# A nanobody interface with a YqcC family protein

The starting design is a nanobody that sits against a YqcC family protein from Thalassotalea, using all three CDRs and a little framework.

Target: MNKSQQLKDLLVALQSELEVLALWQTELPSAAQLASTQPFCVDTLRFEQWLQFIFIPRISAMMDAKQPLPSQISLCPMAEESFKSHGEKAAKLINTIADIDELLSGQRHQTLFVQPQEFRL

Starting nanobody: EVQLVESGGGLVQPGGSLRLSCAASGGTISSYVIGWFRQAPGKEREFVAAIMSSIGLTAYADSVKGRFTISADNSKNTAYLQMNSLKPEDTAVYYCAKMLFGYASDWGQGTLVTVSS

Here is the predicted structure of the unmutated complex.
């Protein structure tokens, strides 16, 4: 399975984990939220909204256009902080984000819910 | 909780350079968007530059593009604002902020930059 197909599978998993936690929404953010004058819409979007409405569509468009994918990515530290209040319920979500980081950057900056590397039976 | 301390402000001649530092403690800067904002006397606080080091993105206000550079050194848990080609209109108190999506920003105490001949 090539990197692009692995990433597509991980983005599907990311959406699924957000849905399990009721963090995936059906309504678009308002035009005012998306036209924020603050960097990255940081003042108007929650992190799960930024993932749903900015990150996933941007990465998908880059794959569809066969553009180079980001190779310097470490979303997991921000995800761990943003989803702190969800506790263990966010474990699968955090692991999916860490898998995306590792696939794209070769690095895994995860501190919560770390799975053993020799997780083989 | 992450605490931010700004430093590096001072008096400089037009065309000069300064580097501001935003040192973090009690957590890691890679968990946040780190930004610089400024407030001149009698004006509202305005955005200057921001870095989301988690995905390598930077953003700049139009008034500083090409002159200012934001960076982060995760090993020192510090963000920097390199300010080159300074102008009198850059005179302001500069604030470092930590920003997390969906949360109110937290600000440092500010550091004064004065650009004057």
């Amino acid at each position: 399975m090539n990197k692009s197909q692995q990433l597509k599978d991980l983005l599907v998993a990311l959406q699924s984990e957000l849905e399990v936690l009721a963090l995936w929404q059906t309504e678009l953010p308002s035009a005012a939220q998306l036209a924020s004058t603050q960097p990255f819409c940081v003042d108007t979007l929650r992190f799960e909204q930024w993932l749903q409405f900015i990150f996933i569509p941007r990465i998908s468009a880059m794959m569809d256009a066969k553009q180079p994918l980001p190779s310097q990515i470490s979303l997991c530290p921000m995800a761990e902080e943003s989803f702190k209040s969800h506790g263990e319920k966010a474990a699968k979500l955090i692991n999916t984000i860490a898998d995306i980081d590792e696939l794209l950057s070769g690095q895994r900056h995860q501190t919560l819910f770390v799975q053993p590397q020799e997780f083989r039976l | 909780e992450v605490q931010l301390v700004e430093s590096g402000g001072g008096l400089v001649q037009p065309g000069g350079s300064l580097r501001l530092s935003c040192a973090a403690s009690g957590g890691t800067i890679s968990s946040y968007v780190i930004g610089w904002f400024r407030q001149a006397p009698g004006k509202e606080r305005e955005f200057v530059a921001a870095i989301m080091s988690s995905i390598g993105l930077t953003a700049y206000a139009d008034s500083v593009k090409g002159r200012f550079t934001i960076s982060a050194d995760n090993s020192k848990n510090t963000a920097y604002l390199q300010m080159n080609s300074l102008k009198p209109e850059d005179t302001a108190v500069y604030y470092c902020a930590k920003m997390l999506f969906g949360y109110a920003s937290d600000w440092g105490q500010g550091t004064l930059v004065t650009v004057s001949s």

Numbering is sequential along each chain, not an antibody scheme. The structures are predictions, and every outcome comes from scoring them rather than from measurement.

In CDR3, binder F101 nestles among target F40, C41, V42, L45, R46, F47, W50 and M78. CDR2 covers target F40 and W50 and makes a backbone hydrogen bond to S74, while CDR1 reaches target P77 and E81. Each round edits the reference, meaning the best design so far, and edits carry forward only when they beat it.

## Around the target's F40 loop

Round 1 is T58Y+A59N. Binder T58 grazes target F40, and A59 rests against it. The modelled interface deteriorates sharply, with no reliable placement of the nanobody. Larger side chains may crowd the loop, though either edit could be responsible.

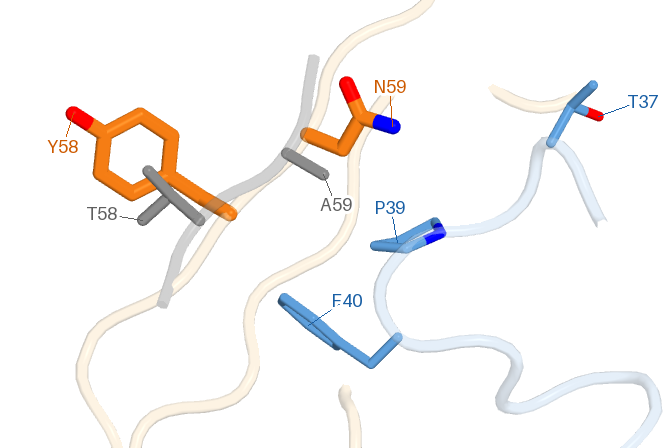
T58Y+A59N beside target T37, P39 and F40, with old side chains gray, new ones orange and target residues blue. Dashes in these pictures mark polar contacts in a single prediction; some don't hold up in repeat predictions, and the text doesn't count them.

Round 2 tries V33I+S54A. Binder V33 touches target F40 and V42, while S54 lies against L75 and bonds to S74 backbone to backbone. By the score this pair is far superior, and it becomes the reference. Both positions keep their partners; binder M99 picks up target P39, and binder A59 eases off F40. Isoleucine may fill the hydrophobic space better, and alanine may suit L75 without sacrificing a bond that needs no side chain. The credit cannot be divided.

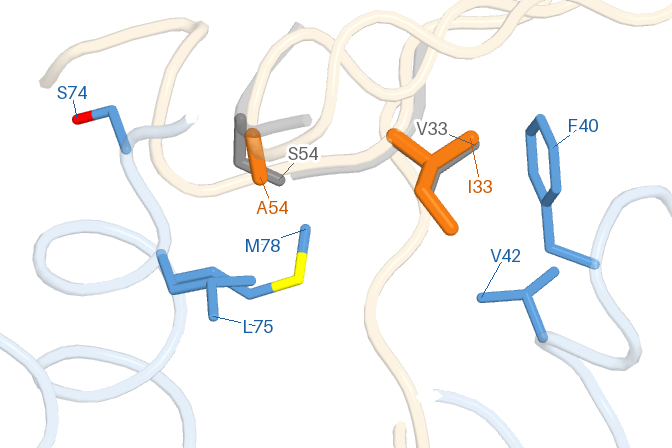
V33I+S54A with target F40, V42, S74, L75 and M78.

Round 3 combines Y32N+A59Y. Binder Y32 leans on target E81, and A59 now only brushes P39 and F40. The result is far inferior by the score and has no dependable pose. Enlarging position 59 has again accompanied a large loss, suggesting limited room, but removing the Y32 ring could also matter.

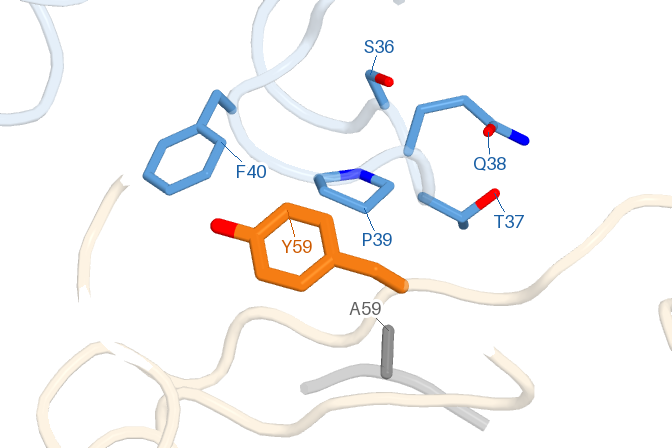
A59Y near target S36, T37, Q38, P39 and F40.

## CDR1 and the central pocket

Round 4 makes S31V alone. The binder serine hydrogen-bonds to the backbone of target P77. The modelled interface deteriorates. Valine contacts target P77 and E81, but the hydrogen bond disappears, as does binder Y32's contact with E81. In this background, the added packing apparently does not repay those losses.

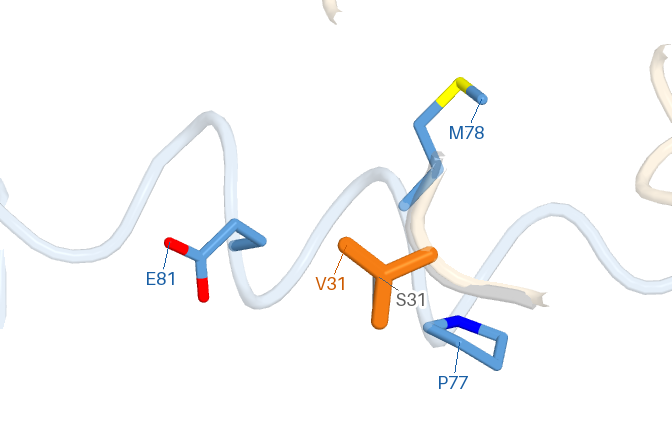
S31V with target P77, M78 and E81.

Round 5 is I33V+F101E. Binder I33 sits on target F40 and V42, and F101 occupies the pocket around F47, W50 and M78. This variant is much inferior by the score, and the prediction finds no convincing arrangement. Since valine at 33 allowed a pose at the start, the likelier culprit is glutamate, whose charge is costly to bury among hydrophobic residues.

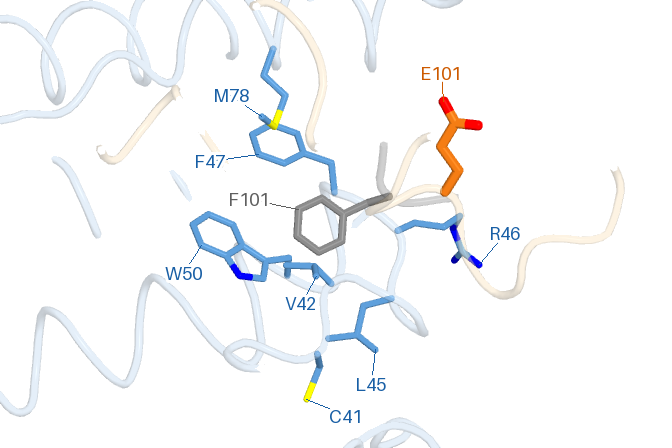
F101E among target C41, V42, L45, R46, F47, W50 and M78.

Round 6 introduces S30R, where the binder serine just skims target P77 and M78. The modelled interface improves, and R30 joins the reference. Arginine lies along target P77 and reaches H109, adding a hydrogen bond there, while binder S31 gains contact with E81. Its length and polar tip probably let it use surface beyond serine's reach.

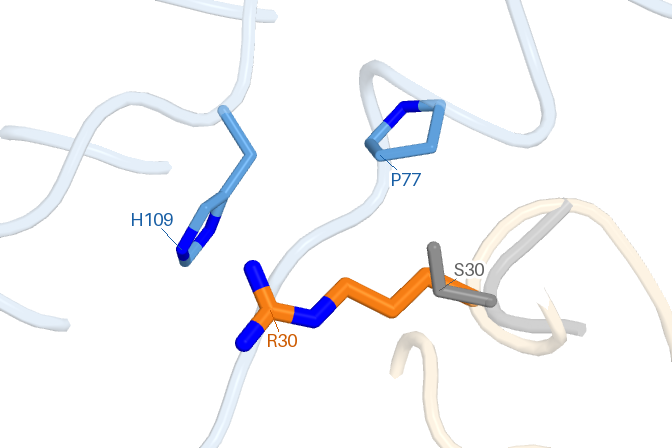
S30R with target P77 and H109.

## The CDR2 face and neighbouring loops

Round 7 pairs M52L+A54S. Binder M52 contacts target F40, W50 and M78; A54 touches L75 and holds the backbone bond to S74. The score rates the pair far inferior. Both replacements keep the same partners, so the contacts do not explain the drop. Branched leucine may fit less well than flexible methionine, or restoring serine may undo part of round 2's gain.

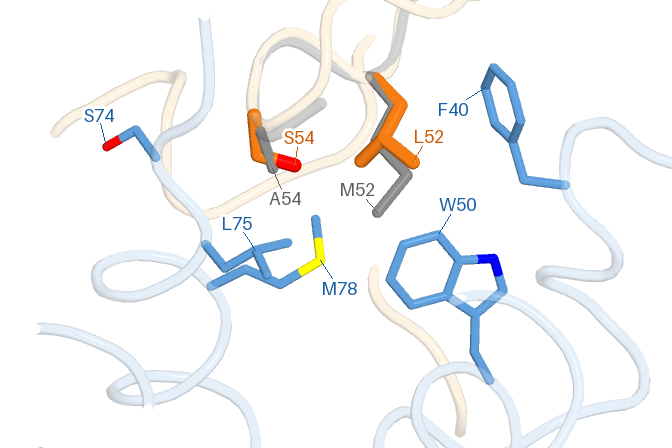
M52L+A54S with target F40, W50, S74, L75 and M78.

Round 8 tests S31E+I51Y. Binder S31 bonds to the backbone of target P77 and touches E81, whereas I51 scarcely meets F40. A steep deterioration of the modelled interface follows, leaving no trustworthy pose. Glutamate could repel target E81, and a bulky tyrosine could disturb the base of CDR2.

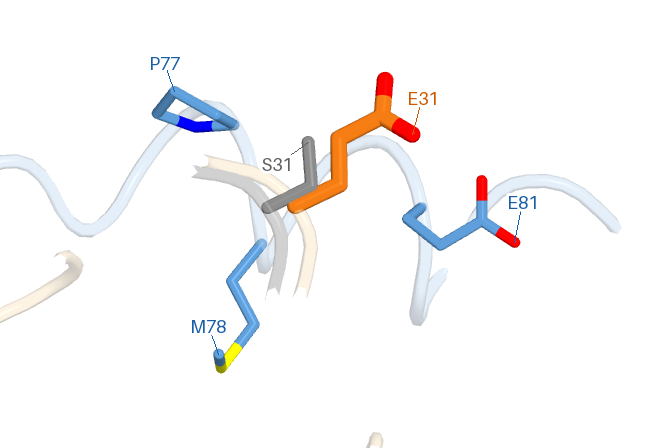
S31E beside target P77, M78 and E81.

Round 9 brings A54F+L57P. Binder A54 lies at target S74 and L75, and L57 rests on F40. The design is far inferior by the score, with its placement uncertain. Phenylalanine may be too large where the backbones meet, while proline may distort CDR2.

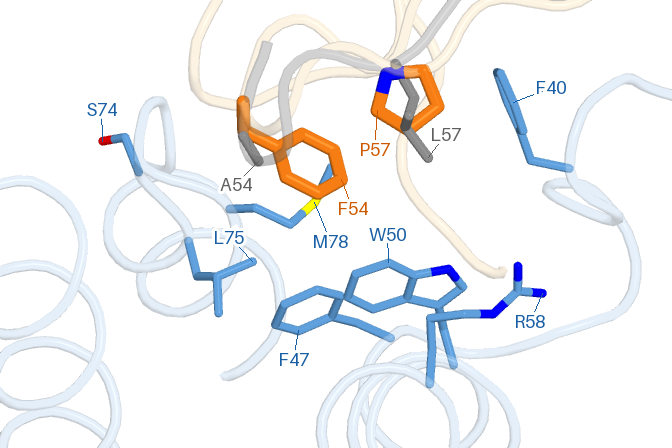
A54F+L57P with target residues including F40, W50, S74, L75 and M78.

Round 10 is S31A+F101S, replacing the binder serine bonded to target P77 and the ring in the central pocket. The modelled interface deteriorates badly, and no credible pose emerges. Alanine cannot make the side-chain hydrogen bond, and serine at 101 would leave much of the pocket empty, plausibly the greater cost.

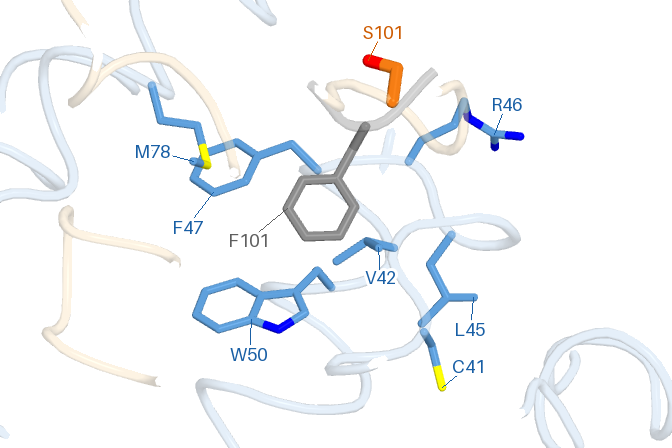
S31A+F101S shown at position 101, among target C41, V42, L45, R46, F47, W50 and M78.

Round 11 tries S31F+L100Y. Binder S31 meets target P77 and E81, and L100 meets M78 and E81. By the score the combination is greatly inferior, again without a settled pose. Two aromatic rings may overcrowd the same stretch of target helix, though neither is tested alone.

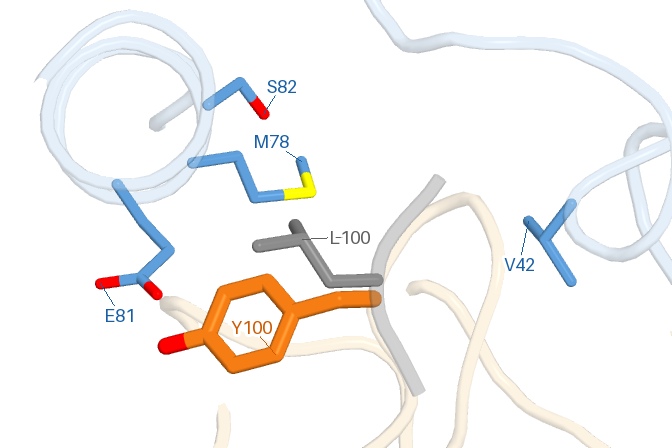
L100Y near target V42, M78, E81 and S82.

Round 12 combines S53A+A54V. Binder S53 has no consistent target contact, while A54 adjoins S74 and L75. Here the modelled interface deteriorates severely, and the nanobody cannot be placed with confidence. Valine's branch may obstruct the backbone pairing, or S53 may help shape its own loop.

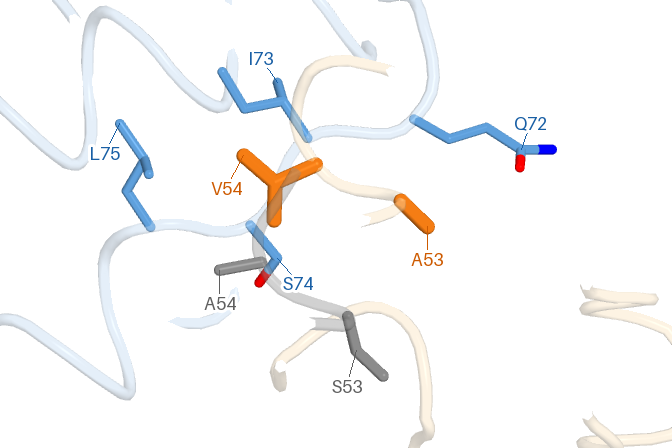
S53A+A54V beside target Q72, I73, S74 and L75.

## CDR3 and the rim of the site

Round 13 makes A54L+F101H, changing the binder residue against target L75 and the one in the W50 pocket. The outcome is far inferior by the score, with no reliable pose. Leucine may crowd position 54, and histidine, although aromatic, may be too small and polar for the pocket.

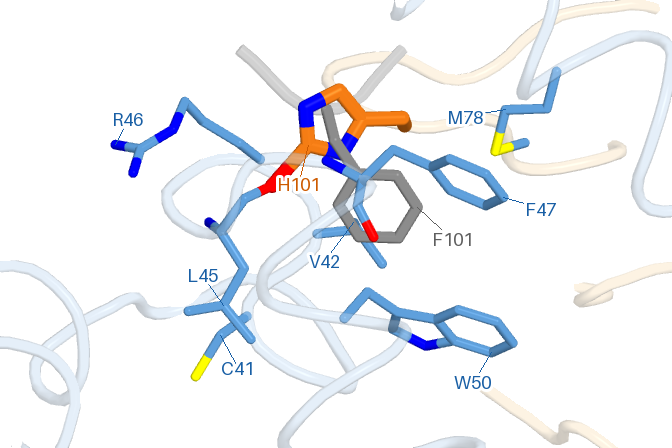
F101H among target C41, V42, L45, R46, F47, W50 and M78.

Round 14 is F101Y+Y103K. Binder F101 fills that pocket, and Y103 lightly touches target E81 and S82. The pair is superior by the score and becomes the reference. Y101 preserves most of the packing and adds hydrogen bonds to target W50 and the F40 backbone. Binder A59 regains target F40, while K103 makes no lasting contact. Tyrosine probably helps by keeping the full ring and placing its hydroxyl near polar partners, although a contribution from K103 cannot be excluded.

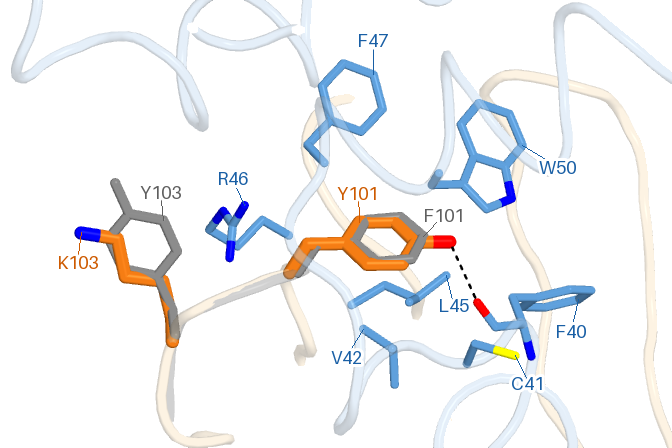
F101Y+Y103K with target F40, C41, V42, L45, R46, F47 and W50.

Round 15 tests R30N+L100R. Binder R30 spans target P77 and H109, and L100 contacts M78 and E81. The modelled interface deteriorates. N30 retains only P77. R100 forms a salt bridge with target E81, but neither it nor binder Y101 now packs against M78. The new charge pair seemingly fails to offset the lost reach and hydrophobic contact.

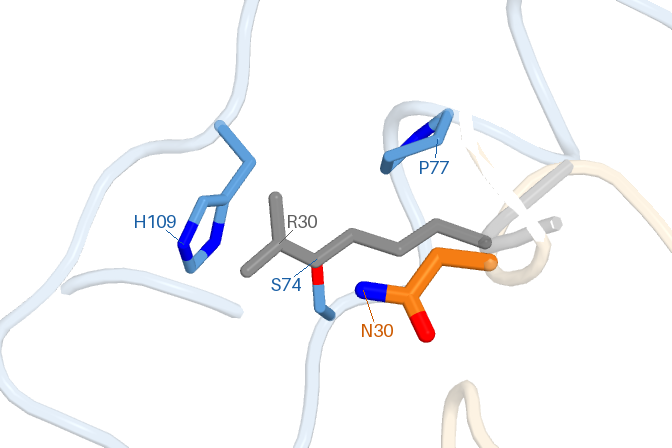
R30N with target S74, P77 and H109.

Round 16 pairs S31V+L57S. Binder S31 touches target P77 and E81 and bonds to the P77 backbone; L57 lies on F40. The modelled interface improves, and both edits are kept. V31 packs against P77 and E81, S57 still touches F40, and binder G56 gains a backbone hydrogen bond with target Q72. Because S31V alone was inferior in round 4, the smaller residue at 57 may be helping CDR2 settle. The background has also changed, however, including R30 next door, so valine may now fit differently.

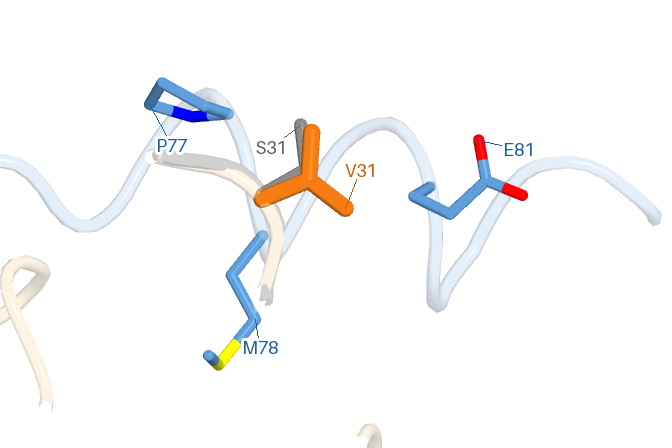
S31V with target P77, M78 and E81.

Round 17 makes G102F. The binder glycine has only slight contact with target V42 and L45. By the score, the variant is far inferior. F102 contacts target L34, A35 and I54 in a different pose, suggesting that the original arrangement has no room for a ring or needs glycine's backbone flexibility.

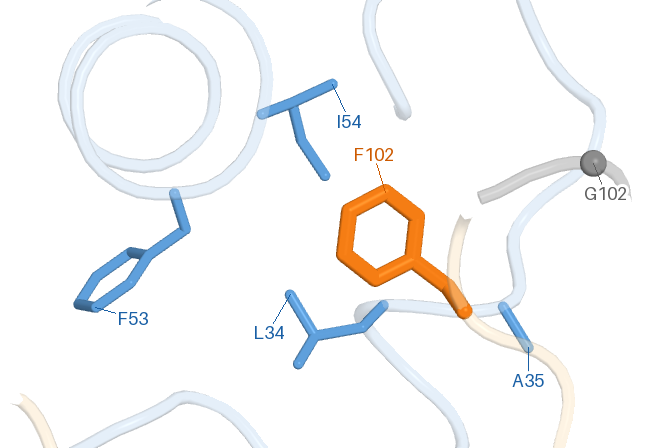
G102F with target L34, A35, F53 and I54, the old binder overlaid on the new pose.

## What the target wants

The best design comes from round 16 and carries S30R+S31V+V33I+S54A+L57S+F101Y+Y103K. Its interface is confidently predicted and far superior to the start by the score.

Final nanobody: EVQLVESGGGLVQPGGSLRLSCAASGGTIRVYIIGWFRQAPGKEREFVAAIMSAIGSTAYADSVKGRFTISADNSKNTAYLQMNSLKPEDTAVYYCAKMLYGKASDWGQGTLVTVSS

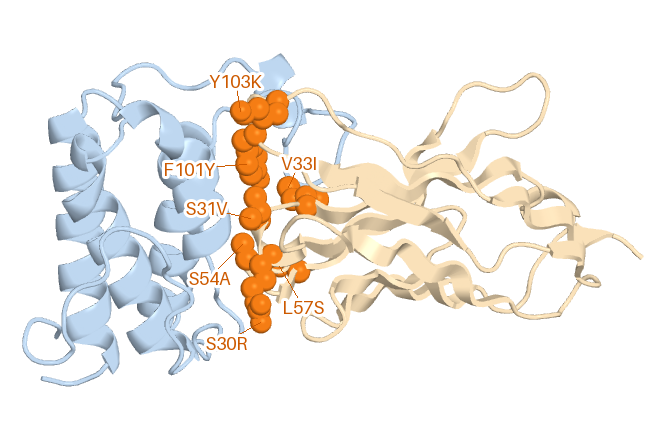
The final complex, with the target pale blue, the binder pale orange and side chains that differ from the start as orange spheres.

The predictions favor a large aromatic anchor at binder position 101, with tyrosine able to hydrogen-bond to target W50 and the F40 backbone. Around it they favor hydrophobic packing: binder I33, M52 and M99 on the target's P39–V42 loop, I55 against W50, and L100 against M78.

Along CDR2, they favor small binder residues, A54, G56 and S57, with backbone pairing to target S74 and Q72. At the rim, they favor a long arginine at binder position 30 reaching target H109. Valine at 31 is supported only in the final combination.

The predictions argue against a ring at binder position 102. They also discourage glutamate, serine or histidine at 101 and extra bulk at 54 or 59, although those warnings rest on paired edits and are less certain.